Designing a minibinder for a clostridial transcriptional regulator

The target is an anaerobic benzoate catabolism transcriptional regulator from Clostridia, possibly a single domain of it. The binder has 69 residues and faces it with two helices.

Target sequence: MEYFEILGIIVCEMRKEKKMSRKTLAMETGYSSTQIGRLERGKIKNPAYKMIAEIENVLDINMRSEIENFANKSDDKIAGIYKN

Starting binder: MKLEDIPKKIFNATTDALFAFLEEQDRKAKKRGDKEGAEEAERRMNALQAIYVEYMQLKIERKARKKAQ

In silico complex, binder last:
Amino acid sequence: MEYFEILGIIVCEMRKEKKMSRKTLAMETGYSSTQIGRLERGKIKNPAYKMIAEIENVLDINMRSEIENFANKSDDKIAGIYKN
Amino acid sequence: MKLEDIPKKIFNATTDALFAFLEEQDRKAKKRGDKEGAEEAERRMNALQAIYVEYMQLKIERKARKKAQ
């Protein structure tokens, strides 16, 4: 799984947690609904720093922390025992 | 030494400081009407973002390899 795929999942999940439509997030960040949709689907490979910063501001999240938490959630201590 | 060997705490603190510096340069350039200075600051923020993305990608891949062992 690639970084920008994880980024898209987090944006989608955090937006839904705040009960915000994609259109509303687009309006609040100054991006189009199409751009937000592409980001959430992992189709924007190198999103600009400012795009991420605006989303962080509107959703009131720290993206670096959210990516790290997501990566740690997939770390299964039990699965480590069953590795070859 | 590989990029992903840099401790996360050090990498995050260093890149946070660099992003903050570049954001300030961008803001100052825009305030004084220095269009070229603002564009340069923005290009550098995007370059720093690319390094951060590479670091995180390598960390994710390292973790996946450990799970697959």

The target's site is mostly helical. It brings together the start of the chain (Met1 to Ile6), a stretch from Pro47 to Ile52, and another from Arg64 to Asp75. All structures and binding effects here come from computer prediction, not measurement. Each mutant is made from, and compared with, the best design so far, and substitutions always refer to the binder.

Problem: What does Gln57Ser, in the second helix, do to predicted binding?

Solution: It is essentially unchanged. Gln57 rests against target Glu2 and hydrogen-bonds to the backbone of target Tyr3, whereas the shorter serine only grazes Tyr3. Those contacts seem dispensable. Gln57 stays.

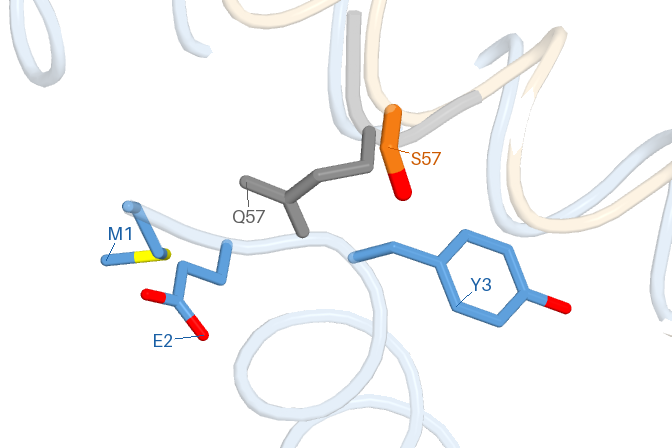
Gln57Ser near target Met1, Glu2 and Tyr3, with the old side chain gray, the new one orange and target residues blue. These views use one predicted model apiece and draw its polar contacts as dashes; the text goes by what most predictions agree on, which may be fewer bonds.

Problem: How does a mutant with Asp26Glu, Gln49Ile and Gln69Tyr fare?

Solution: Predicted affinity falls sharply. Beforehand, Asp26 in the first helix forms a salt bridge with target Lys50, Gln49 in the second lies against target Tyr49, and the terminal Gln69 has no stable contact. The mutant cannot be placed reliably on the target, so contacts cannot identify the cause. It is discarded.

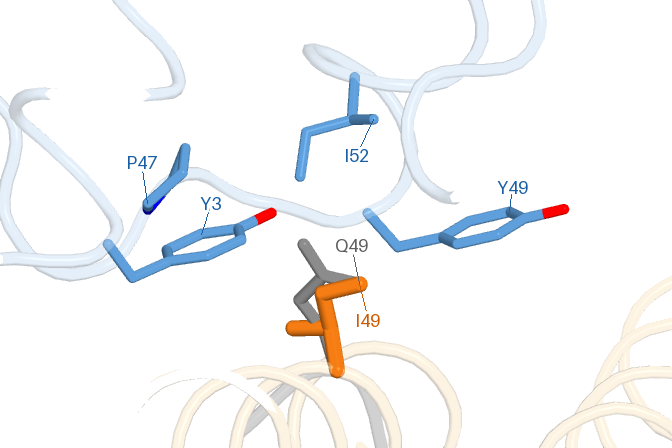
Gln49Ile beside target Tyr3, Pro47, Tyr49 and Ile52.

Problem: What follows from Asn12Glu, in the first helix?

Solution: Predicted binding holds about level. Asn12 hydrogen-bonds to target Arg64 and Glu68. Glutamate gives up these bonds and brings a like charge near Glu68, while binder Glu42 gains a salt bridge with target Lys50, perhaps compensating. Asn12 is retained.

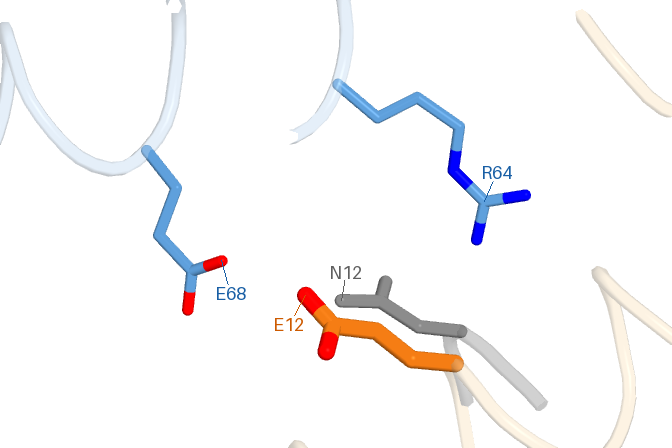
Asn12Glu with target Arg64 and Glu68.

Problem: What is the effect of combining Phe19Trp, Gln57Phe and Lys66Asp?

Solution: Predicted binding is reduced. The mutant enlarges the first-helix ring that meets target Tyr49, puts a ring where Gln57 meets target Glu2 and Tyr3, and reverses a charge that has no lasting contact. Crowding is possible, but the binder's placement is too uncertain to tell. None is kept.

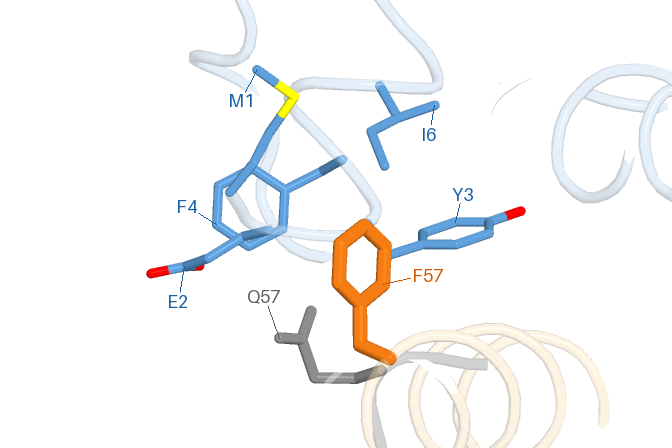
Gln57Phe laid onto the earlier design's pose, near target Met1, Glu2, Tyr3, Phe4 and Ile6.

Problem: What happens with Gln49Leu alone?

Solution: Predicted affinity falls. Glutamine lies against target Tyr49, but with leucine no dependable arrangement of the complex emerges, leaving the reason open. Hydrophobicity alone is apparently not enough here, and Gln49 remains.

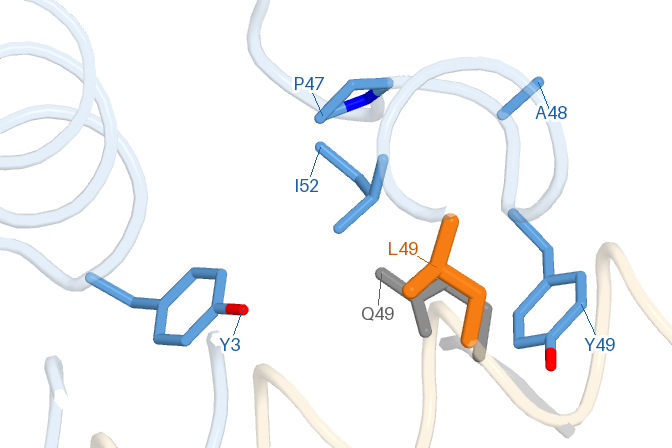
Gln49Leu laid onto the earlier design's pose, near target Tyr3, Pro47, Ala48, Tyr49 and Ile52.

Problem: How does Lys8Val, early in the first helix, compare?

Solution: Predicted binding is about the same. Lysine lies along target Glu68 and forms a salt bridge with it, while valine hardly reaches it. The pair may contribute little, as is common for salt bridges exposed to water. Lys8 stays.

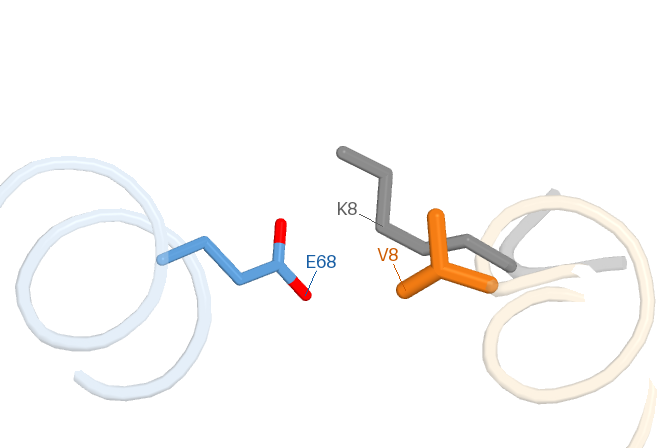
Lys8Val next to target Glu68.

Problem: What does Asn12Phe do?

Solution: Predicted binding is improved. The asparagine's hydrogen bonds give way to a ring lying against target Arg64, plausibly a good match because aromatic faces attract arginine's flat, charged end. Binder Tyr52 trades its packing against target Tyr3 and Arg64 for a hydrogen bond to Arg64, and binder Thr15 loses its bond to that arginine. Binder Glu42 pairs with target Lys50, and binder Asn46 meets target Ala48. This becomes the best design so far.

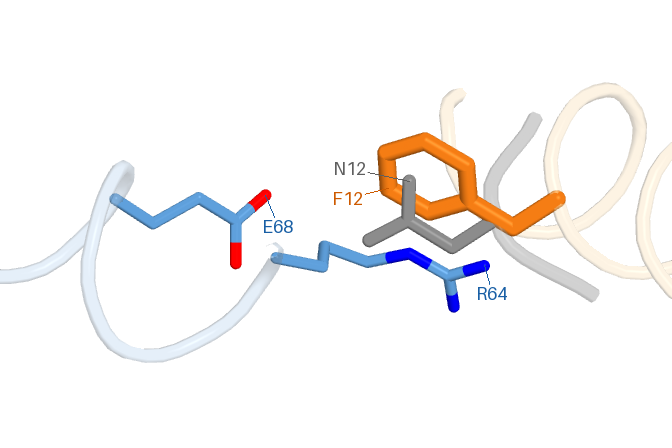
Asn12Phe with target Arg64 and Glu68.

Problem: What comes of Tyr52Ile, Met56Leu and Lys67Ser, all in the second helix?

Solution: There is a large fall in predicted affinity. Isoleucine lacks the hydroxyl that bonds Tyr52 to target Arg64, and makes no stable contact. Leu56 keeps methionine's contact with target Tyr3 but exchanges target Ile67 for Arg64. Ser67 loses a hydrogen bond to the backbone of target Lys73. Farther off, binder Glu23 and Asp26 let go of target Tyr49 and Lys50. The blame cannot be divided, and all three are dropped.

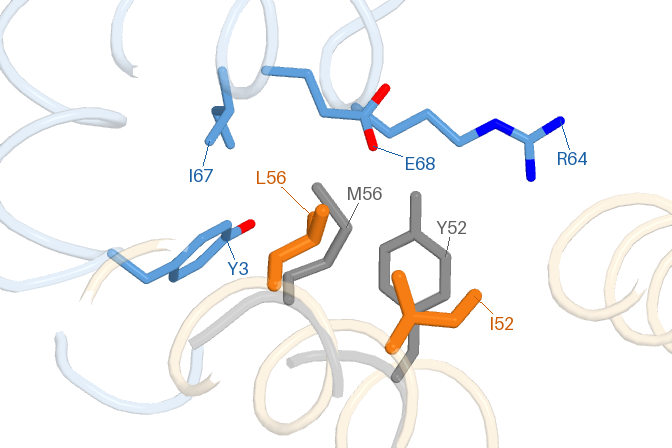
Met56Leu and Tyr52Ile among target Tyr3, Arg64, Ile67 and Glu68.

Problem: How do Phe12His, Glu23Asp and Ile60Leu perform together?

Solution: Predicted binding is reduced. His12 still lies against target Arg64 and adds a hydrogen bond, but binder Tyr52 loses its own bond there. In the first helix, Glu23 touches and hydrogen-bonds to target Tyr49, whereas the shorter Asp23 pairs with target Lys50. In the second, Leu60 touches target Tyr3 and Ile6 just as isoleucine does. The new polar contacts may not repay those lost, though no substitution is isolated. The mutant is set aside.

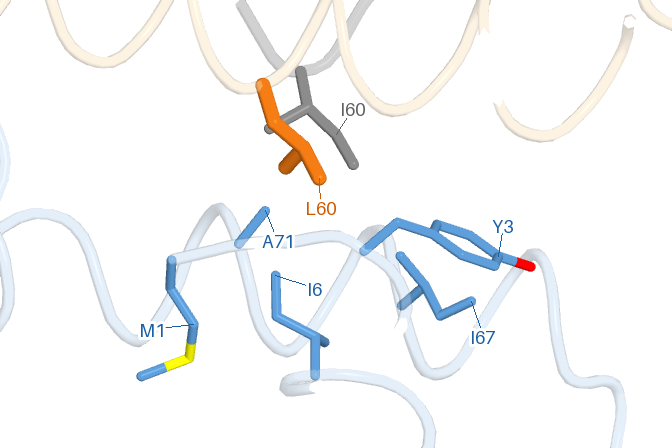
Ile60Leu near target Met1, Tyr3, Ile6, Ile67 and Ala71.

Problem: What is the result of Asp16Pro, Asp26Gly and Gln49Phe?

Solution: Predicted affinity drops. Phe49 extends glutamine's contact with target Tyr49 to Phe4, Ala48 and Ile52. However, the two first-helix aspartates lose their salt bridges, Asp16 with target Arg64 and Asp26 with target Lys50, and binder Lys8 and Glu42 lose theirs too. Proline and glycine also tend to destabilize helices, so they could be masking a useful ring. Nothing carries forward.

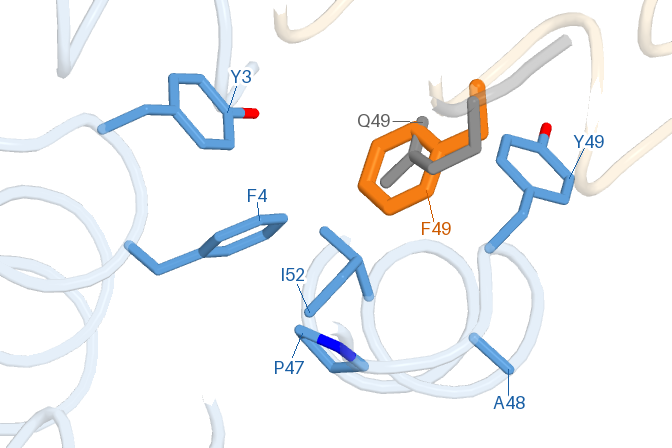
Gln49Phe among target Tyr3, Phe4, Pro47, Ala48, Tyr49 and Ile52.

Problem: What does Phe19Val do by itself?

Solution: It reduces predicted binding. Valine still touches target Tyr49, but binder Glu23 slips off that residue, and binder Asp26 and Glu42 lose contacts with target Lys50. The phenyl ring may have the right size and shape to seat this end of the interface. Phe19 is retained.

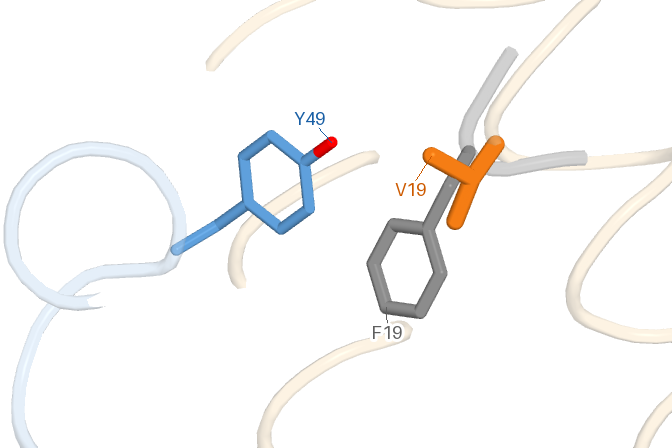
Phe19Val beside target Tyr49.

Problem: What about Val53Ile, in the second helix?

Solution: Predicted affinity rises. Valine touches target Tyr3, and isoleucine, one carbon larger, keeps that contact while also reaching target Pro47. It probably fills a small hydrophobic gap. Ile53 joins Phe12 in the best design so far.

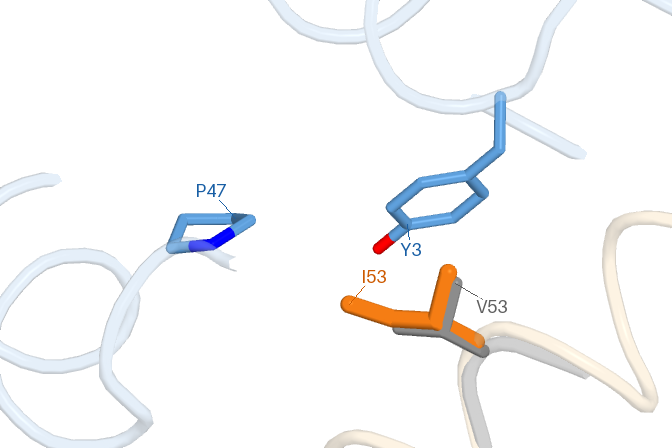
Val53Ile with target Tyr3 and Pro47.

Problem: How does the design respond to Glu24Arg, Lys30Leu and Gln49Phe?

Solution: Predicted binding is improved. In the first helix, position 24 has no stable contact before or after, and Leu30 only brushes target Lys50, removing a positive charge that sat close to it. Where Gln49 meets target Tyr49, phenylalanine nestles against Pro47, Ala48, Tyr49 and Ile52. This time both aspartates are intact and Ile53 is present. Broader packing and less repulsion are both plausible causes, but cannot be separated. All three carry forward.

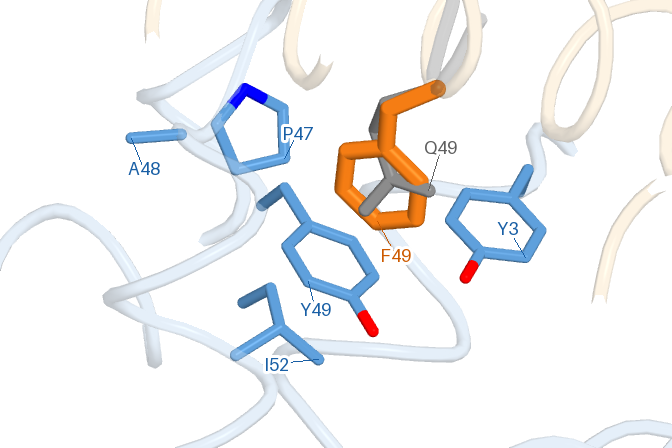
Gln49Phe among target Tyr3, Pro47, Ala48, Tyr49 and Ile52.

Problem: What is the effect of Phe12Leu?

Solution: Predicted affinity falls steeply. The ring's packing against target Arg64 is replaced by a backbone hydrogen bond. Binder Met45, Met56 and Lys63 also lose contacts with target Lys50, Ile67 and Asn72 respectively, although a few others appear. This suggests that the aromatic face matters more than hydrophobicity as such. Phe12 stays.

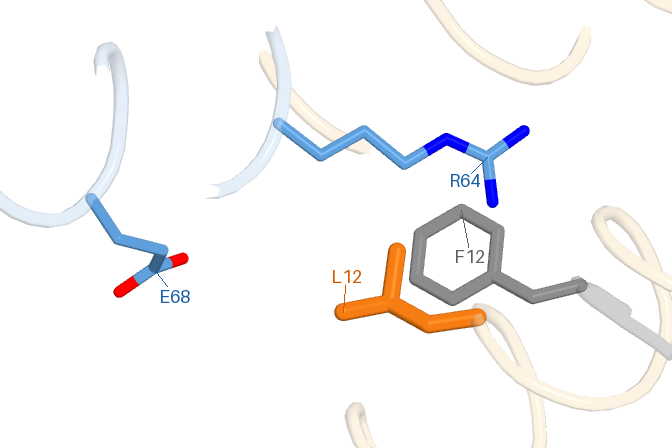
Phe12Leu with target Arg64 and Glu68.

Problem: What happens with Asp26Pro?

Solution: Predicted binding is greatly reduced. The salt bridge to target Lys50 disappears, and binder Glu42 and Met45 lose that lysine as well. Proline both removes the charge and interrupts helical hydrogen bonding, and either could be responsible. Asp26 remains.

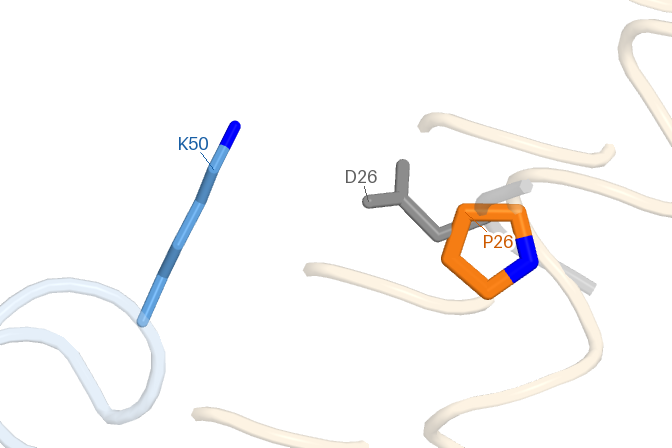
Asp26Pro near target Lys50.

Problem: What does Lys67Arg, late in the second helix, do?

Solution: Predicted binding is effectively unchanged. Lysine only skims target Ala71, Ser74 and Asp75. Arginine lies against target Asn72 and Asp75, hydrogen-bonding to the backbone of the first and forming a salt bridge with the second. Extra contacts at this rim seem to add little, and Lys67 is kept.

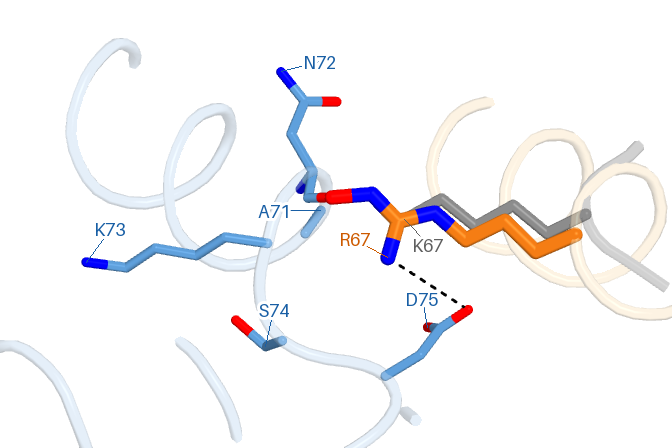
Lys67Arg beside target Ala71, Asn72, Lys73, Ser74 and Asp75.

The best design overall carries Asn12Phe, Glu24Arg, Lys30Leu, Gln49Phe and Val53Ile. Its predicted binding is far better than that of the starting design, and its interface is modelled with confidence.

Final binder: MKLEDIPKKIFFATTDALFAFLERQDRKALKRGDKEGAEEAERRMNALFAIYIEYMQLKIERKARKKAQ

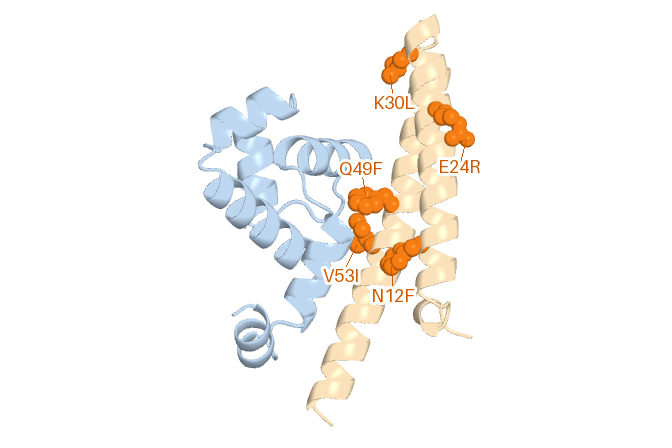
The whole final complex, with the target pale blue, the binder pale orange and side chains that differ from the start as orange spheres.

The predictions favor well-fitted rings and hydrophobic side chains with polar partners around them. The clearest evidence supports binder Phe12 against target Arg64, binder Phe19 against target Tyr49, and binder Ile53 against target Tyr3 and Pro47. Binder Phe49 on the target's Pro47 to Ile52 patch and an uncharged position 30 near target Lys50 are also favored, though only as part of a group.

The modelled interface also uses acidic side chains at binder positions 26 and 42 for target Lys50, and at 16 for target Arg64. Binder Glu23 and Tyr52 hydrogen-bond to target Tyr49 and Arg64 respectively, and binder Met56 covers target Tyr3 and Ile67. Their individual contributions remain uncertain.

The predictions argue against leucine at binder positions 12 and 49, valine at 19, and proline at 26. Every replacement of Asp26 appears in a mutant with lower predicted affinity, so it is safest left alone. Binder positions 8, 57 and 67 each tolerate a single substitution that removes or adds polar contacts, a reminder that a contact's presence does not show its worth.